# Designing a minibinder for a DUF5666 domain-containing protein from Armatimonadota

Target sequence: MKLGWAIAMLLGLASLMSAKTLVAQAKIVGVDARGFDLRVGTETLRAEDGVKCRFWRNFERSDRTAFASGDEVVVRLDIGSEPADLREMAEEKTGEWLAQIRSKPQECVVEKIENGDMAVVLAEGRKFTYRVSDKSEIQLKGRTDAKLHHLEKGAKVWVKGRLLPTLDTWVVLISDQPLEDPDEKKPAKKPDTPERTKSAIPALPNSGKLEAKFLACLLTLSMIDVVSGSKTFHITFTRETKFVMQGKSVSPNQVPKGTDCVITYKRDSQGRIIASKVEFFPPRGIETEHGTFNRRLY

Starting minibinder: SSLKDEYLEKIENFIEKGKYKEAAEGLLEVANYDKETAKEIYEELIFDLSDEQMEKLLDNVLELGEKQGLFKSFEEIEKYF

Predicted structure:
Amino acid sequence: MKLGWAIAMLLGLASLMSAKTLVAQAKIVGVDARGFDLRVGTETLRAEDGVKCRFWRNFERSDRTAFASGDEVVVRLDIGSEPADLREMAEEKTGEWLAQIRSKPQECVVEKIENGDMAVVLAEGRKFTYRVSDKSEIQLKGRTDAKLHHLEKGAKVWVKGRLLPTLDTWVVLISDQPLEDPDEKKPAKKPDTPERTKSAIPALPNSGKLEAKFLACLLTLSMIDVVSGSKTFHITFTRETKFVMQGKSVSPNQVPKGTDCVITYKRDSQGRIIASKVEFFPPRGIETEHGTFNRRLY
Amino acid sequence: SSLKDEYLEKIENFIEKGKYKEAAEGLLEVANYDKETAKEIYEELIFDLSDEQMEKLLDNVLELGEKQGLFKSFEEIEKYF
């Protein structure tokens, strides 16, 4: 019987994750440069780690060199291939701690807040650092507009965080009152999610020509950026947009920053500027019978 | 908010369509052009995306960044943004 099939059948009964993903307790029985031989139950399987694998030990991020044969671990595997792809490995105690950080508000004491970082001491005495954003919600008793600077060293707080694959943990909510588990109490809907303003440019007509200087091409986003006067404009382009310099098609990706241009455009229903044509004009100084010649495109 | 919002809208549209490679490419394009705006977009995505969406996005950012010689680990992405 192939080892991968036996493992998949066994673990399918124990796993609450997708059929391709397995979370399991394991014992390391072999280590080499490419990966790990793992005992899961009565079976041994091969798992290989790559740059996307995260390692955890002693309540912090680690690397593969911290792990050896004989270690008891919790692993997350993608089992759609053989050998399996190792996505995460944690020593057992650290794995339990990670589950708590990821799922529940943390009681802690503020140690220091500086440059968007909030250093705390968690209830078990471990130091931890959160990232704080202007979008983080702050709830302080007796304040209607609580801000981060209202928190002082030594403040006891409850923090709901979000742990990223980059290992940053961002504050979602800070409260000076105990927080309940997310599943026990659904908070009232925020009165209004701040909507993003559509990228309307109220100073421009709905169609016409814009004289500008070229700043950049963002090819994957199908955009160019230009400056006209003191204002920067986002110009969306399509497959039908013509980019022209001296009568020839050019790629906007190769046009130097600062090149003069004229954009023929029309706004869509959302106010976005859609180009039908962008004409670039090389720097003055070299003229031919058929137009001005630029030294070269960069 | 309007400048960042157009980049963000296009990146989130790729994510809604399951095009995480294109979303990651777009984020890196913004970062190469205007890193401060890219940091703002990255922060917005942290509060806009689900855990699954963010993991898929960052997997693609890591893959693309490695190919471009920008970074080789999730930890280095942390420093980049």

All structures and binding effects described here are computed, not measured.

## K10Q, E12A and F47M

Binder K10 lies against target L221 and M223 and hydrogen-bonds to the L221 backbone. E12 has no steady partner, and F47 rests on target S133 and K135.

The candidate is predicted to be harmless but no improvement, so the starting design remains the incumbent. Q10 loses the hydrogen bond, A12 meets target P191, and M47 contacts target K135, S136, V171 and V172. Methionine seems a workable hydrophobic substitute, though gains and losses may cancel.

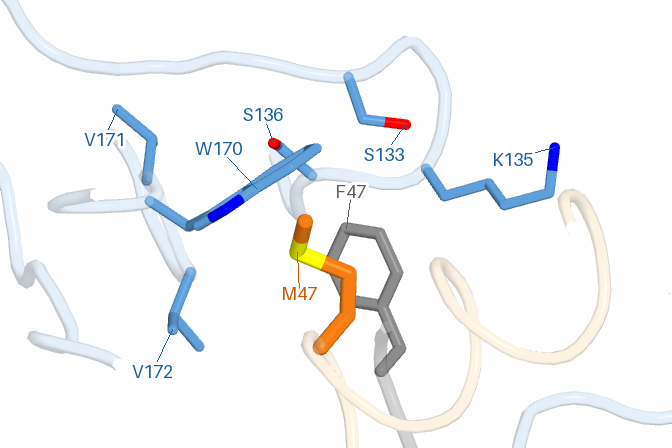
F47M near target S133, K135 and V171, with the old side chain gray, the new one orange and target residues blue. In every panel, a dashed line is a polar contact in that particular model; the description keeps to bonds found in a majority of the models.

## L49I and L62V

Binder L49, in a loop, hydrogen-bonds to target R162 through its backbone, while L62 in helix 4 covers target V51 and K52.

Computed binding holds steady, and the incumbent stays. Both replacements keep those contacts, probably because one depends only on backbone and the other needs little hydrophobic bulk.

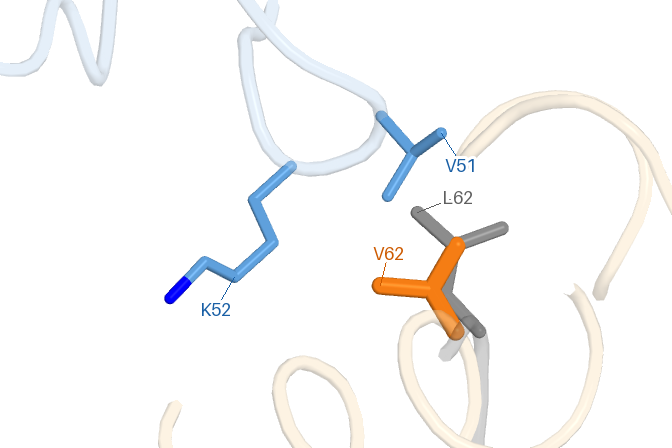
L62V beside target V51 and K52.

## E43L and E63P

In binder helix 3, E43 hydrogen-bonds to target S133 and leans on W170. E63 in helix 4 only grazes target K52.

The calculation strongly disfavors this pair. L43 touches target K135 and W170 but cannot make the hydrogen bond, and P63 has no steady contact. Proline may also distort helix 4, so either change could be responsible.

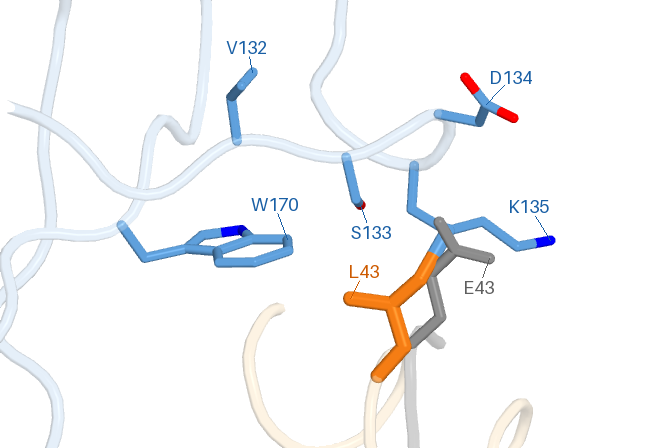
E43L among target S133, K135 and W170.

## L3D

Near the start of binder helix 1, L3 sits against target H234.

Computed binding goes up, making this candidate the incumbent. D3 keeps the contact and adds a hydrogen bond to the histidine, which likely suits a polar partner better than leucine does. Aspartate also tends to stabilize a helix's first turn.

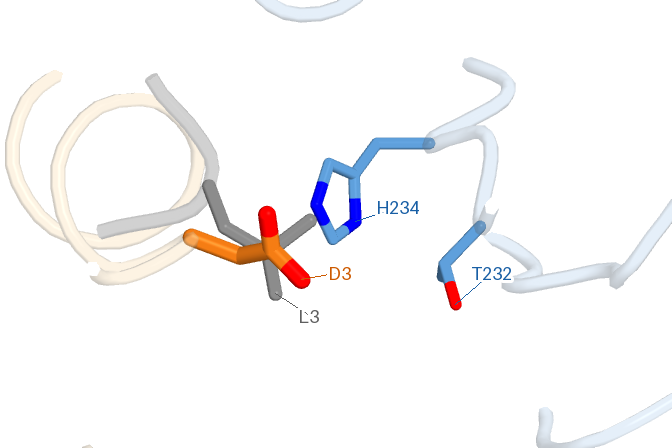
L3D next to target T232 and H234.

## E22Y and G26N

Both sites are in binder helix 2, where E22 brushes target T220 and G26 brushes target T220 and L221.

The candidate comes out far behind in the prediction and is dropped. It has no reliable bound arrangement, so there are no new contacts to interpret. Larger side chains may crowd the target here, particularly where glycine left room.

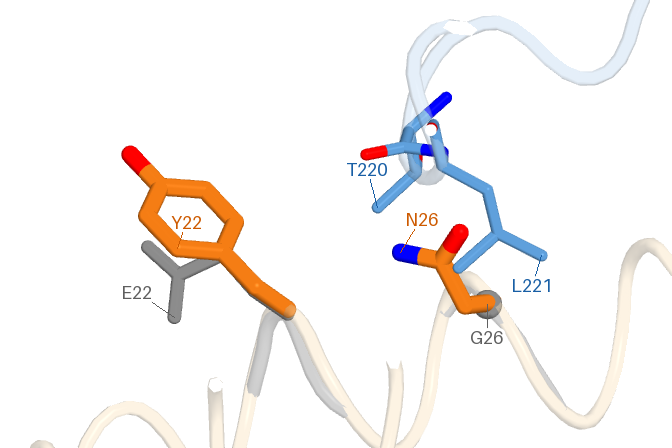
G26N and E22Y near target T220 and L221, with the variant overlaid on the earlier pose.

## Y42R, D48E and E78P

In binder helix 3, Y42 skims target T166 and D48 has no steady contact. E78 in helix 5 touches target T166 and the similarly charged D168.

The calculation favors the trio, and all three carry forward. R42 forms a salt bridge with target D168, P78 keeps the T166 contact without the repulsion, and E48 remains unpaired. Better charge matching around D168 is a plausible cause, though no change is tested alone.

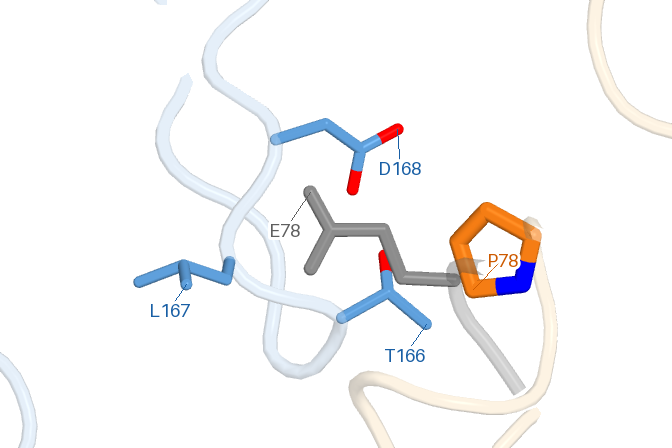
E78P beside target T166, L167 and D168.

## F47E

The incumbent's F47 nestles against target S133, K135, W170 and V171.

Computed binding goes down sharply, so phenylalanine stays. E47 finds no steady partner, the binder shifts, and its R42 salt bridge and E43 hydrogen bond disappear. Given the earlier tolerance of methionine, this patch appears to want a hydrophobic side chain despite the nearby lysine.

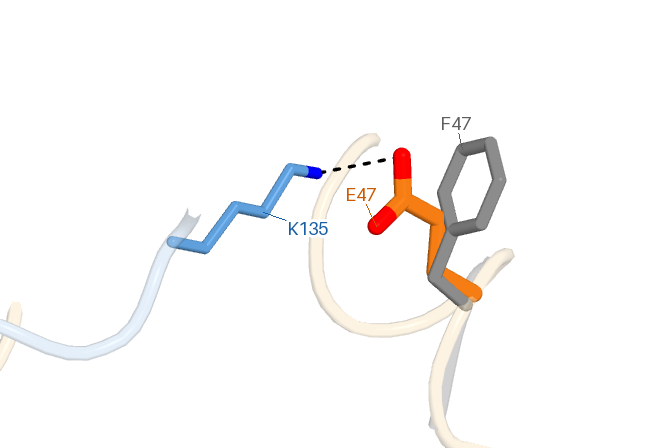
F47E near target K135, with the old binder overlaid on the new pose.

## E6W and K10R

In binder helix 1, E6 touches target H234. K10 lies along target L221 and M223, hydrogen-bonding to the L221 backbone and T236.

The pair is predicted to be helpful and joins the incumbent. W6 spreads across target K198, I201, H234 and R272. R10 keeps lysine's contacts and adds a hydrogen bond to the target's S222 backbone, although it approaches the positive R272. The broad ring and the extra hydrogen bond could both contribute.

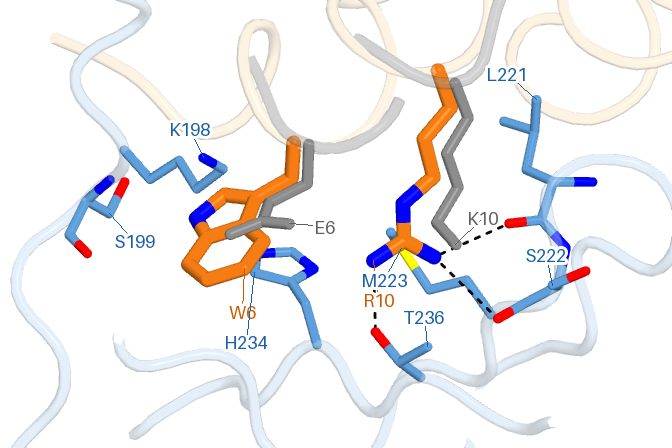
K10R and E6W among target K198, L221, S222, H234 and T236.

## S1M, Y7A and E63D

Binder S1 has no steady contact, and E63 now pairs with target K52. Y7 in helix 1 covers target L218, L221, M223 and H234 and hydrogen-bonds to D225.

This candidate comes out behind in the prediction and is set aside. M1 gains a backbone hydrogen bond to target S199 and D63 keeps the salt bridge, but A7 hardly reaches the target. Losing the tyrosine is the likeliest cost.

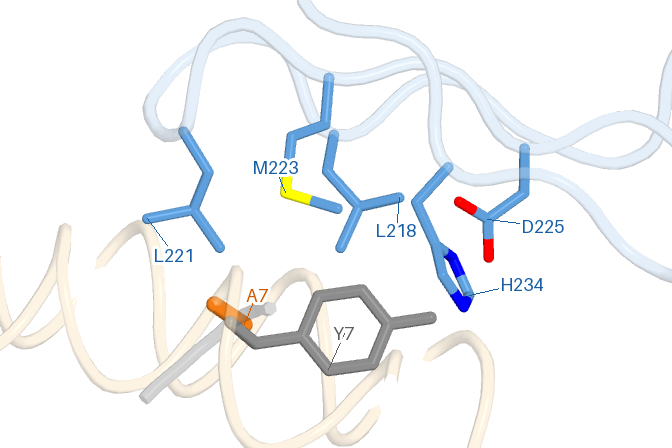
Y7A facing target L218, L221, M223, D225 and H234.

## S2N, L8K and E55Q

Binder S2 grazes target K198 and S199, and L8 rests on target R196. E55 in helix 4 forms salt bridges with target R54, R76 and R87.

Predicted to be harmful, these changes are not kept. N2 stays marginal, K8 loses contact, and Q55 only touches target P165. Neutralizing an acid among arginines probably hurts, as may placing lysine near target R196.

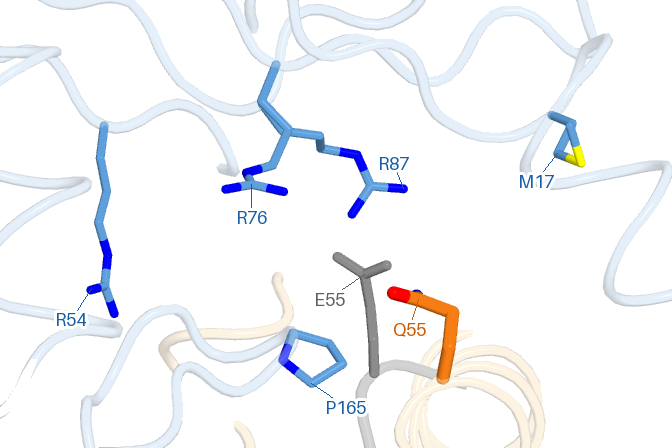
E55Q near target R54, R76, R87 and P165.

## I11L, F14Q and F74Y

In binder helix 1, I11 skims target L221 and F14 lies on target T220. F74 in helix 5 contacts target K52, R54, P165 and T166.

Computed binding goes down, leaving the incumbent in place. Yet L11 settles against target L221, Q14 hydrogen-bonds to the target's T220 backbone, and Y74 adds a hydrogen bond to target R87. The cost may lie in polar contacts lost by binder E25, R42 and E43, or in removing the F14 ring.

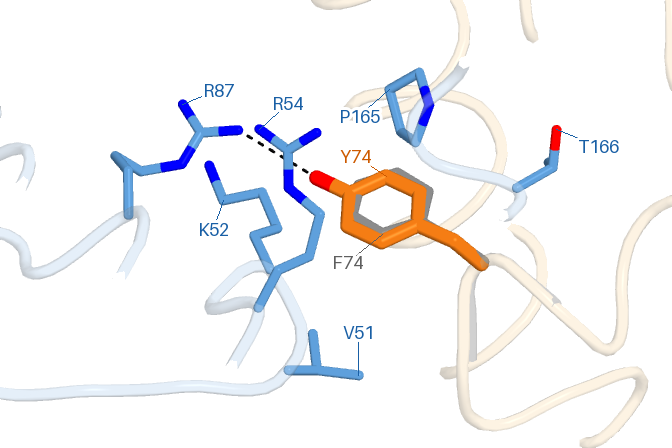
F74Y among target K52, R54, R87, P165 and T166.

## E25D and I46G

Binder E25 in helix 2 hydrogen-bonds to target T220. I46 in helix 3 sits on target L164 and W170, with its backbone bonded to R162.

The pair is heavily disfavored by the calculation and discarded. D25 preserves its hydrogen bond, whereas G46 loses its contacts and the binder moves. Glycine is the main suspect, since it removes a hydrophobic anchor and can weaken a helix.

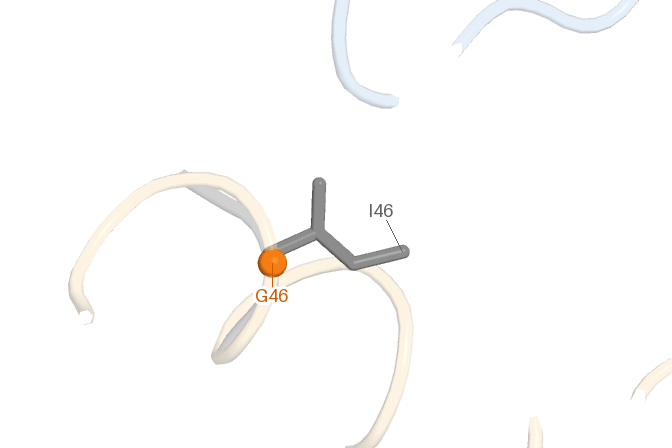
I46G, with the old binder overlaid on the new pose and no target residue close enough to draw.

## E25L, L45R and E66I

Binder E25 again starts out hydrogen-bonded to target T220. L45 in helix 3 just reaches target R162, and E66 in helix 4 just reaches target V51.

The prediction puts this candidate far behind the incumbent. L25 loses the hydrogen bond, R45 lands near the positive target R196, I66 makes no steady contact, and the pose changes. Repulsion and the missing bond may both matter.

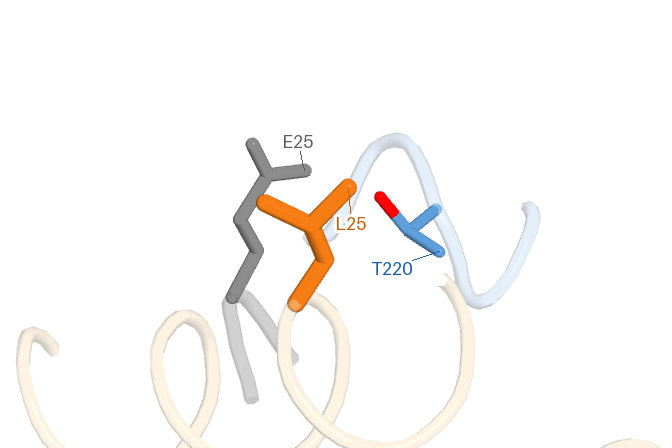
E25L beside target T220.

## D51E and E63Q

These binder helix 4 acids form salt bridges, D51 with target R162 and E63 with target K52.

Computed binding barely moves, and neither change is adopted. Both new residues touch the same partners without the salt bridges, suggesting that these ion pairs are dispensable.

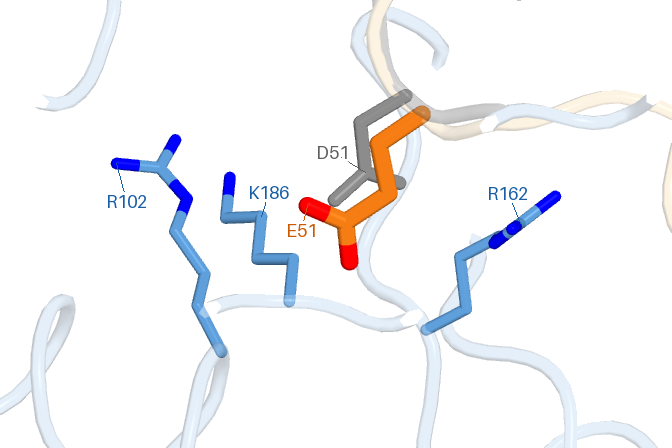
D51E near target R102, R162 and K186.

## S1Y

At the binder's N-terminus, S1 has no steady partner.

The swap is predicted to be harmless, with no gain, so serine stays. Y1 also makes no lasting contact, which likely explains the indifference.

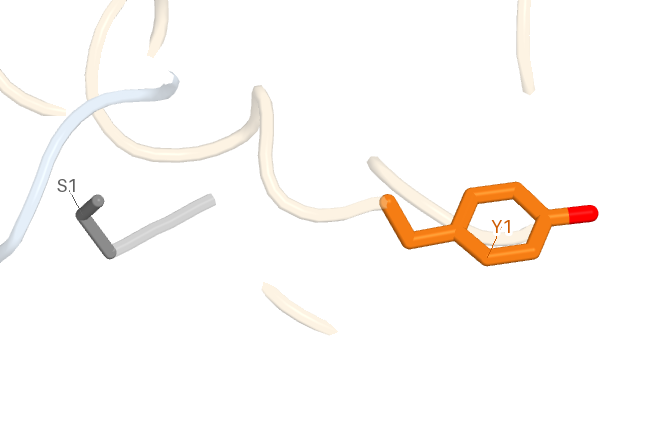
S1Y, with the old binder overlaid on the new pose and no target residue close enough to draw.

## E75Q

Binder E75 in helix 5 pairs with target R61 and touches L167.

The candidate comes out level in the prediction and is not adopted. Q75 keeps the L167 contact and hydrogen-bonds to R61, so a neutral polar group apparently suffices.

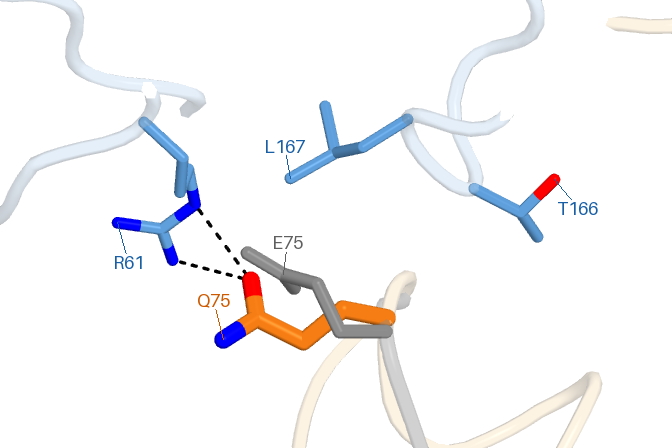
E75Q beside target R61, T166 and L167.

## E48Q

In the incumbent, binder E48 in helix 3 forms a salt bridge with target R196.

The calculation favors neither version, and glutamate remains. Q48 only brushes the arginine, so this bridge to a target loop probably adds little.

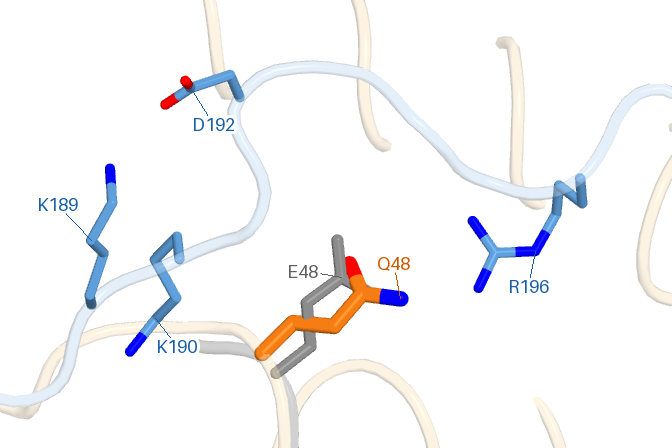
E48Q near target D192 and R196.

## What the predictions favor

The best design carries L3D, E6W, K10R, Y42R, D48E and E78P, and comes out far ahead of the start in the prediction.

Final minibinder: SSDKDWYLERIENFIEKGKYKEAAEGLLEVANYDKETAKEIREELIFELSDEQMEKLLDNVLELGEKQGLFKSFEEIPKYF

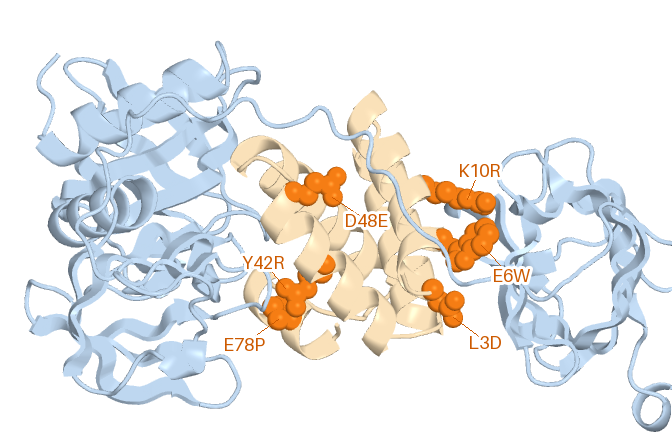
The final complex, with the target pale blue, the binder pale orange and the changed side chains as orange spheres.

Along target L218 to D225 and around H234, the predictions favor aspartate at binder position 3, large aromatics at 6 and 7, and a long hydrogen-bond donor at 10. An acid at binder 25 suits target T220, and position 26 may need to stay small.

Around target W170, they favor hydrophobic side chains at binder 46 and 47, with a hydrogen-bonding residue at 43. Target D168 appears to prefer a positive residue at binder 42 and no acid at 78, while the target's R54, R76 and R87 cluster suits an acid at binder 55. Binder positions 1, 48, 51 and 75 look more forgiving.

The calculations argue against an acid at binder 47, stripping the side chains from 7 or 46, proline within helix 4, and new positive charges near target R196. Only L3D and F47E show a clear effect in isolation, so the other preferences are inferred from grouped changes.